The target is the 8-oxo-dGTP pyrophosphatase MutT, a NUDIX family enzyme from Nonomuraea.

Target sequence: MSEVISRTSARVLLIDPAARILLYRGRLLQVEAPRWAWFTPGGGVDPGETPQQAAARELREELGHAVAPETLGPLVATSEGPWSGGGRRFFSRDYYFLLRVNALDVDTSGMDEEERAATDRFHWWTPAELAGPAPDGEEVVPRELGSLVARLAAGNLPASPIVLPWHLLDDR

Starting minibinder: MNLYSFIKKFPKELLEEMMQNYLKEMKEILESGELSEEEKKKKYEALKYDYLAVAEYFERVYQ

Here is the predicted structure of the unmutated complex.
Amino acid sequence: MSEVISRTSARVLLIDPAARILLYRGRLLQVEAPRWAWFTPGGGVDPGETPQQAAARELREELGHAVAPETLGPLVATSEGPWSGGGRRFFSRDYYFLLRVNALDVDTSGMDEEERAATDRFHWWTPAELAGPAPDGEEVVPRELGSLVARLAAGNLPASPIVLPWHLLDDR
Amino acid sequence: MNLYSFIKKFPKELLEEMMQNYLKEMKEILESGELSEEEKKKKYEALKYDYLAVAEYFERVYQ
Repeated sequence: MSEVISRTSARVLLIDPAARILLYRGRLLQVEAPRWAWFTPGGGVDPGETPQQAAARELREELGHAVAPETLGPLVATSEGPWSGGGRRFFSRDYYFLLRVNALDVDTSGMDEEERAATDRFHWWTPAELAGPAPDGEEVVPRELGSLVARLAAGNLPASPIVLPWHLLDDR
Repeated sequence: MNLYSFIKKFPKELLEEMMQNYLKEMKEILESGELSEEEKKKKYEALKYDYLAVAEYFERVYQ
């Protein structure tokens, strides 16, 4: 019986003064079609990093946006669950930190070629867009993001991180 | 999950193992005596998609 490989990711809910959230269209693994979904900026936590340090590093790499790790926060949501692929089993835990910005010009020069090939574009999603059906059936990850963003934009911070539904369906 | 965020930093040997396992699973699906032809097609195409995604990344990084 193979071991379960644990993964921790740190992600950022980047919210502007108009209550828009920055997402990117990324290439999706573990589904047939469509092959794209929308994700928050962020990625895996490296050995020796805190989740805040990983989030700050990913913002610099993906967006060219430098922040000190201690300015990220609070932690407002988590989502976790199992998945499998290629004969291996994984358990993933995603941490979502809030960061408010006035303006941000996305600079992708810190992405390597593999990351660029898997990333189509960035878009500032409005609350109306998040509340409506996703274009072309593409998912927004994490699930139930729209209600969370609406709450955060209203200044209603959760007393503890909200547990969001895991986005990978057990269809296999 | 985003392809890059999942398989970035996997050891080369893990990616090779996963690719071999996908191919083995695809063969087992085709040879199944228990699955309908519709089930075979659906499961095979899903495995093939995952295999190709990992193989394309592997080729780009380690070629």

All structures and binding effects here are a prediction model's estimates, presumably reasonable but never measured.

Variant 1 carries the binder mutations N2D, Y4E and F6M, which, per the model, probably impair recognition of the target. Originally, binder N2 and Y4 hydrogen-bond to target Y24 and D112 respectively, and binder F6 rests on target W83. The variant cannot be placed reliably, so its contacts offer no explanation. The starting design remains the current lead.

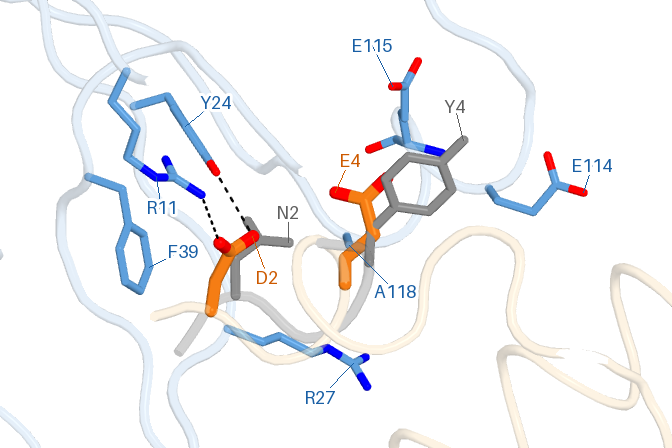
N2D and Y4E near target Y24, E114 and E115, with old side chains gray, new ones orange and target residues blue. Here and below, any dashes link polar atoms that lie close in one sampled model; the text counts only contacts that most of the models share.

The short version of the prediction for variant 2, F6M with D50E: likely better binding. In helix 1, binder M6 keeps its backbone hydrogen bond to target R7, stays against target W83 and adds target L29. In helix 3, the longer E50 hydrogen-bonds to target Q30, touches target L29 and forms a salt bridge with target R172. Flexibility or reach at either position could be responsible. This becomes the current lead.

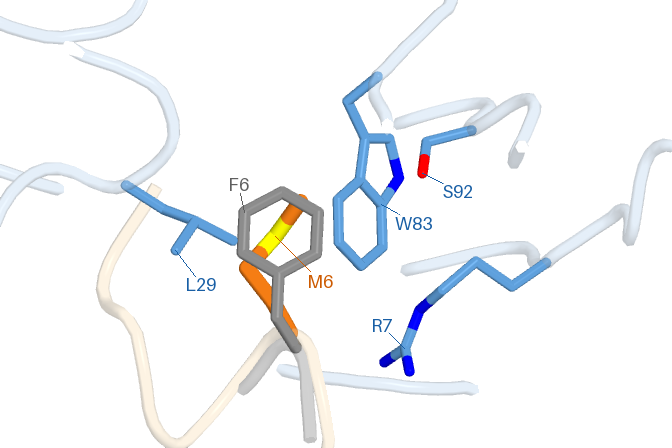
F6M among target R7, L29, W83 and S92.

The predicted outcome of variant 3, S5Y, K9Y and L14W, is a large loss of binding. It replaces binder K9, which pairs with target D46, and binder L14, which lies against target I5 and R88. The bulky rings may not fit, though no dependable placement emerges to confirm this.

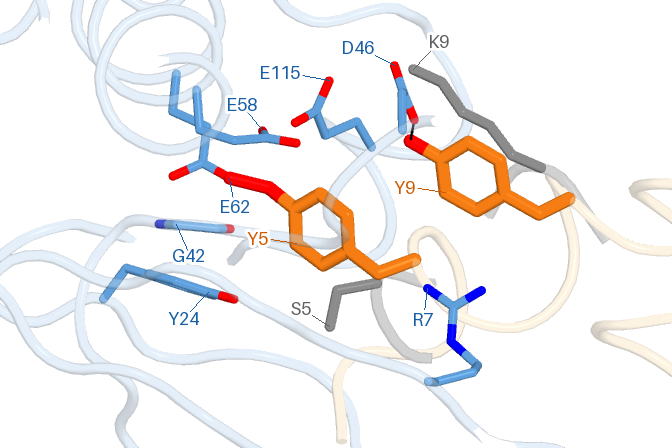
S5Y and K9Y near target R7, G42 and D46.

Per the model, variant 4, M6T with Y49F, probably leaves recognition intact. Binder T6 retains contact with target R7, L29 and W83, and binder F49 still lies against target R27 and P34. Methionine's length and tyrosine's hydroxyl both appear dispensable in this pairing. Neither mutation is carried forward.

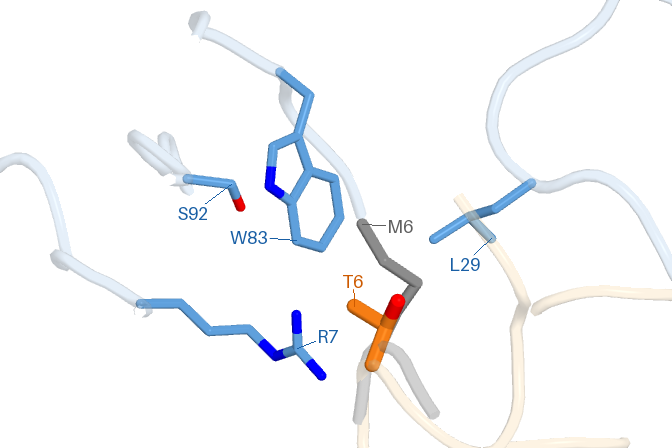
M6T beside target R7, L29 and W83.

The short version for variant 5, Y4F with Y49R: much worse predicted binding. Without its hydroxyl, binder residue 4 loses its hydrogen bond to target D112 and, in a shifted pose, meets target L28, H167 and L168. Binder residue 49 trades target R27 and P34 for V31, and binder M1 loses its backbone pairing with target L29. Either mutation could drive the shift.

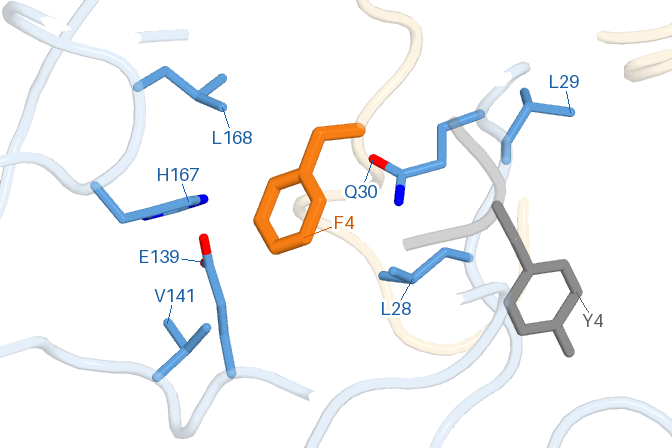
Y4F near target L28, H167 and L168, with the old binder laid onto the new pose.

The expected outcome of variant 6, I7T with L14I, is a loss of binding. Binder residue 7 has no lasting target contact in either form. In helix 2, I14 only grazes target I5 and R88, where leucine sits snugly. Isoleucine's branching may fit poorly, or the polar threonine may unsettle the binder's own fold.

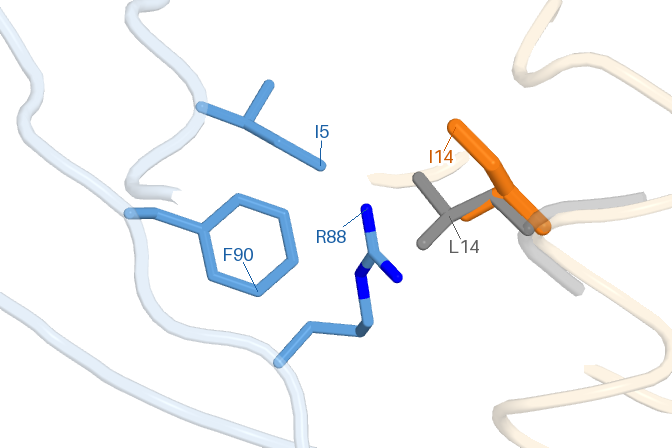
L14I facing target I5, R88 and F90.

Per the model, variant 7, N2D with N21G, probably enhances recognition. Binder D2, in the opening loop, stays against target Y24 and F39 and gains a hydrogen bond to that tyrosine, a natural partner for a carboxylate. In helix 2, G21 gives up a hydrogen bond to the backbone of target G86, while binder M18 shifts onto target G85 and R88. The contributions cannot be separated, and both mutations enter the current lead.

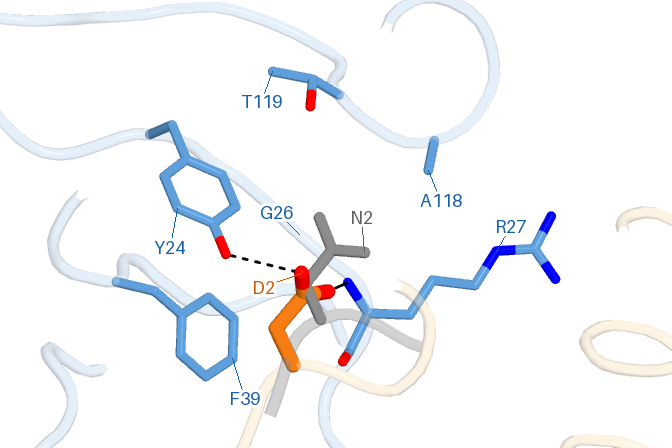
N2D beside target Y24, R27 and F39.

In short, variant 8, K42E, Y49K and R60K, is predicted to bind less well. All three mutations lie in helix 3. Reversing the charge at binder position 42 removes its salt bridge with target E32. Binder K49 loses the tyrosine's hydrogen bonds to the target backbone at L28 and R35 and only skims target P34, while binder residue 60 moves from target A117 to E114. The lost ring is one plausible cause.

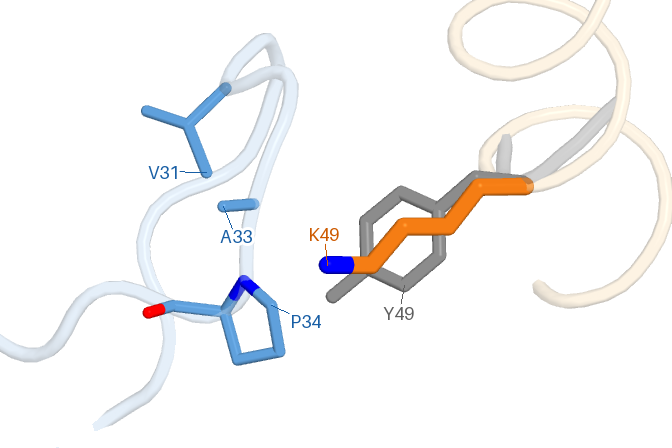
Y49K near target V31, A33 and P34, with the old binder laid onto the new pose.

The computed outcome of variant 9, A46V with E50Y, is a loss of binding. Locally the fit looks fine: binder V46 meets target E32 and P34, and binder Y50 keeps the hydrogen bond to the backbone of target Q30. Elsewhere, binder K8 loses salt bridges with target E58 and E61, so extra bulk on helix 3 may disturb how the binder sits.

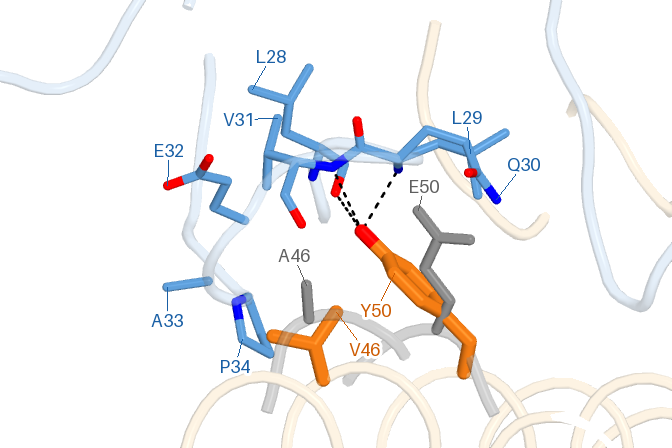
E50Y and A46V along the target loop from L29 to P34.

Per the model, variant 10, Y4R, S5N and K42R, probably improves recognition. Binder N5 keeps serine's hydrogen bond to target R11, adds one to the backbone of target G42, and bonds through its own backbone to target R7. Binder R4 holds none of the tyrosine's contacts, and binder R42 loses the salt bridge with target E32. The asparagine's amide, both donor and acceptor, is a plausible source of the gain, but is not isolated. All three join the current lead.

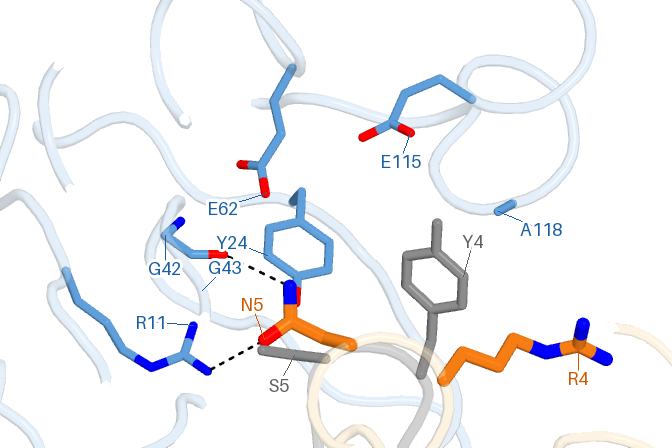
S5N and Y4R near target R11, G42 and E115.

The short version of the prediction for variant 11, F10Y with E50D: likely worse binding. In the loop after helix 1, Y10 keeps target R7 and F90 but loses target W83, perhaps because a hydroxyl suits this aromatic patch poorly. The shorter binder D50 still hydrogen-bonds to target Q30 but no longer reaches target L29.

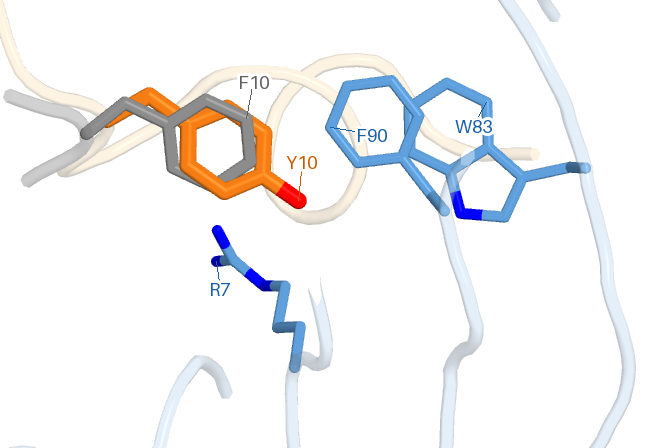
F10Y among target R7, W83 and F90.

The predicted outcome of variant 12, M1F, L14K and Y49F, is a large loss of binding. Both new phenylalanines touch more of the target than their predecessors, although binder F49 loses the hydrogen bond to target R27. Binder K14 abandons leucine's seat on target I5, R88 and F90 and puts a positive charge beside that arginine. Repulsion is a reasonable suspect, especially as Y49F is tolerated in variant 4, but M1F may also contribute.

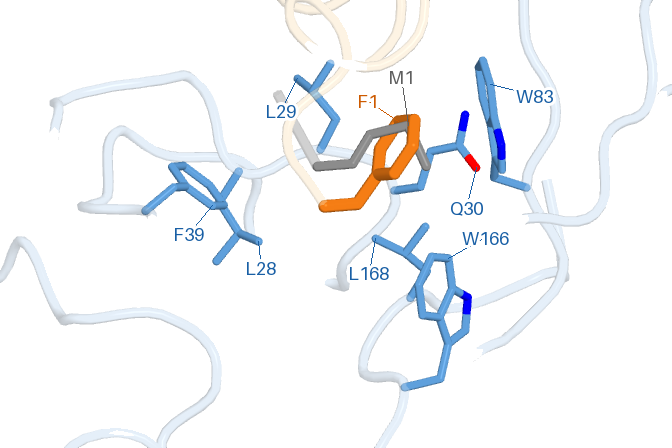
M1F among target L29, W83, W166 and L168.

Per the model, variant 13, F10M with G21E, probably impairs recognition severely. Binder M10 loses target W83, as Y10 does, suggesting that phenylalanine best spans this patch. Binder E21 gains contact with target G86 and G87, yet binder N5 loses its hydrogen bonds to target R11 and G42. Either mutation might be pulling helix 1 out of place.

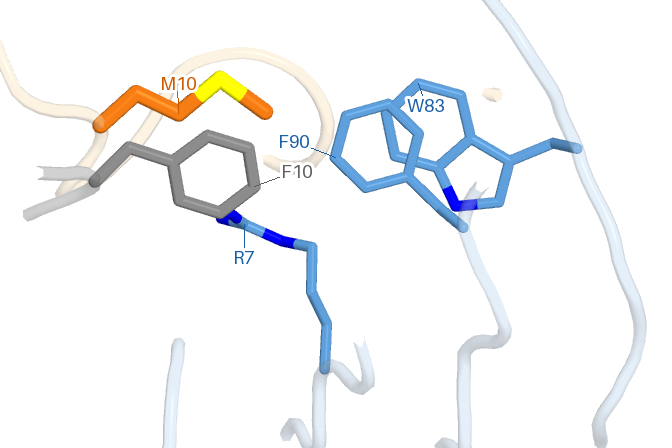
F10M beside target R7, W83 and F90.

In short, variant 14, L3Y with K9R, is expected to bind more weakly. Binder Y3 keeps target L29 but loses target W83. Binder R9 adds a salt bridge with target E61 while remaining near the like-charged target R57. Binder N5 again lets go of target R11 and G42, and the new ion pair apparently fails to compensate.

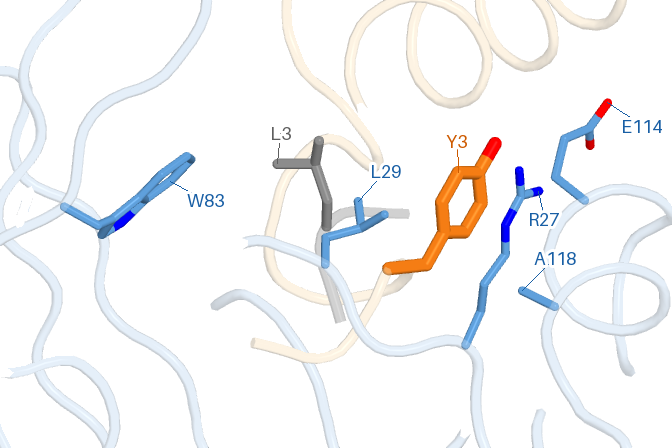
L3Y near target R27, L29 and W83.

The modelled outcome of variant 15, L3A with M18I, is a loss of binding. The small binder A3 gains a backbone pairing with target R27 but falls short of target W83. Binder I18 loses target G85, and binder N5 loses its bond to target R11. Reduced reach at either mutated position could explain the decline.

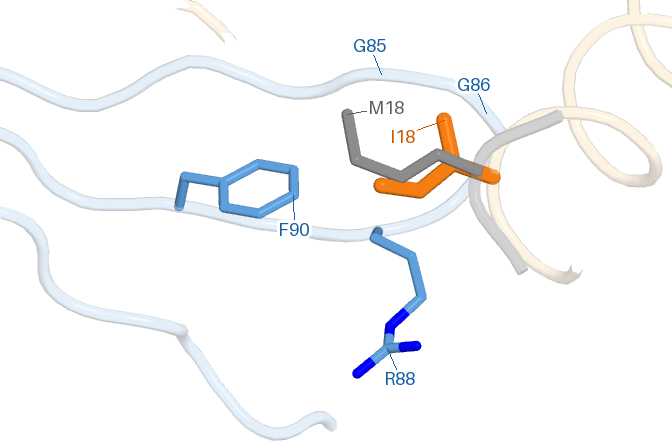
M18I facing target G85, R88 and F90.

Per the model, variant 16, N5P with M6F, probably weakens recognition greatly. Binder P5 touches target F39 but forfeits the hydrogen bonds to target R7, R11 and G42. Proline has neither a polar side chain nor a backbone NH. Binder F6 spreads across target W83, S92 and W166 to L168 while losing its own backbone bond to target R7. Broader contact seems a poor substitute for this polar network.

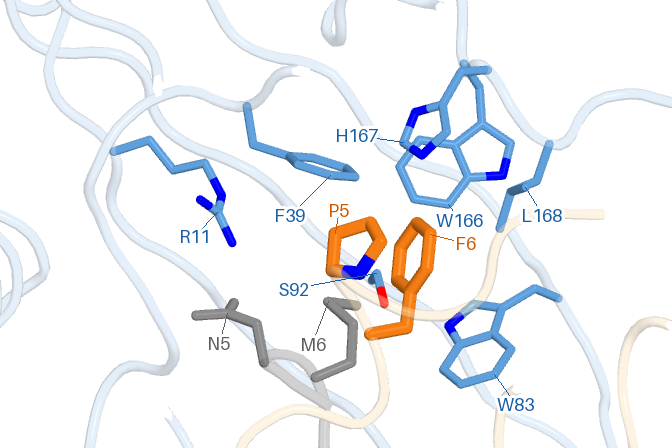
M6F and N5P among target R11, F39, W83 and W166.

The short version for variant 17, M1F, R42K and Y49K: much worse predicted binding. Binder F1 loses the backbone pairing with target L29, and binder K42 finds no steady partner. Binder K49 gives up the tyrosine's hold on target R27 and P34, while binder D2 separates from target Y24. Both the N-terminus and helix 3 appear to loosen, and the blame cannot be assigned to one mutation.

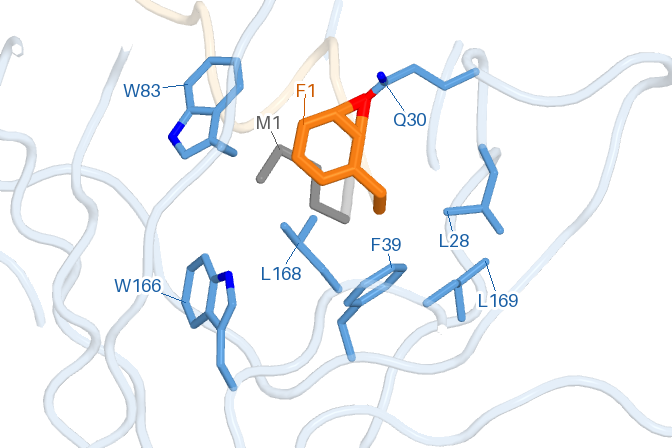
M1F near target W83, W166 and L168.

The best design overall is variant 10, carrying N2D, Y4R, S5N, F6M, N21G, K42R and D50E. It is predicted to bind far better than the start, with a confidently modelled interface.

Final sequence: MDLRNMIKKFPKELLEEMMQGYLKEMKEILESGELSEEEKKRKYEALKYEYLAVAEYFERVYQ

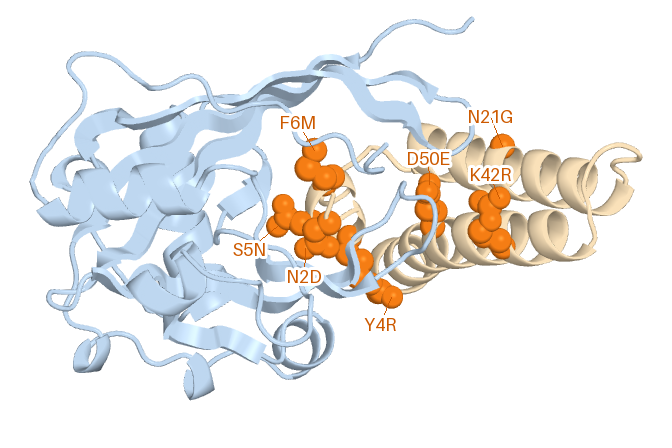
The final complex, with the target pale blue, the binder pale orange and side chains that differ from the start as orange spheres.

The predictions favor a binder whose N-terminal stretch combines hydrogen bonding with moderately sized hydrophobic side chains, though no mutation is tested alone. The polar anchors are binder D2 at target Y24, binder N5 at target R7, R11 and G42, and the backbone of binder M1 at target L29. Binder M1, L3, M6 and F10 gather around target W83, with threonine apparently tolerated at position 6.

Further along, the favored design sets nonpolar L14 and M18 against target R88 and F90, an aromatic ring at binder position 49 against target R27 and P34, and binder E50 against target L29 and Q30. Binder K9 and E17 form salt bridges with target D46 and R88 respectively, whereas binder positions 4, 21 and 42 need little direct contact.

On the binder, the predictions disfavor variants with phenylalanine at 1, alanine or tyrosine at 3, proline or tyrosine at 5, replacements for F10 or L14, or a positive charge at 49. Added contact is not expected to help when it costs the hydrogen bonds of binder N5 or the hold on target W83.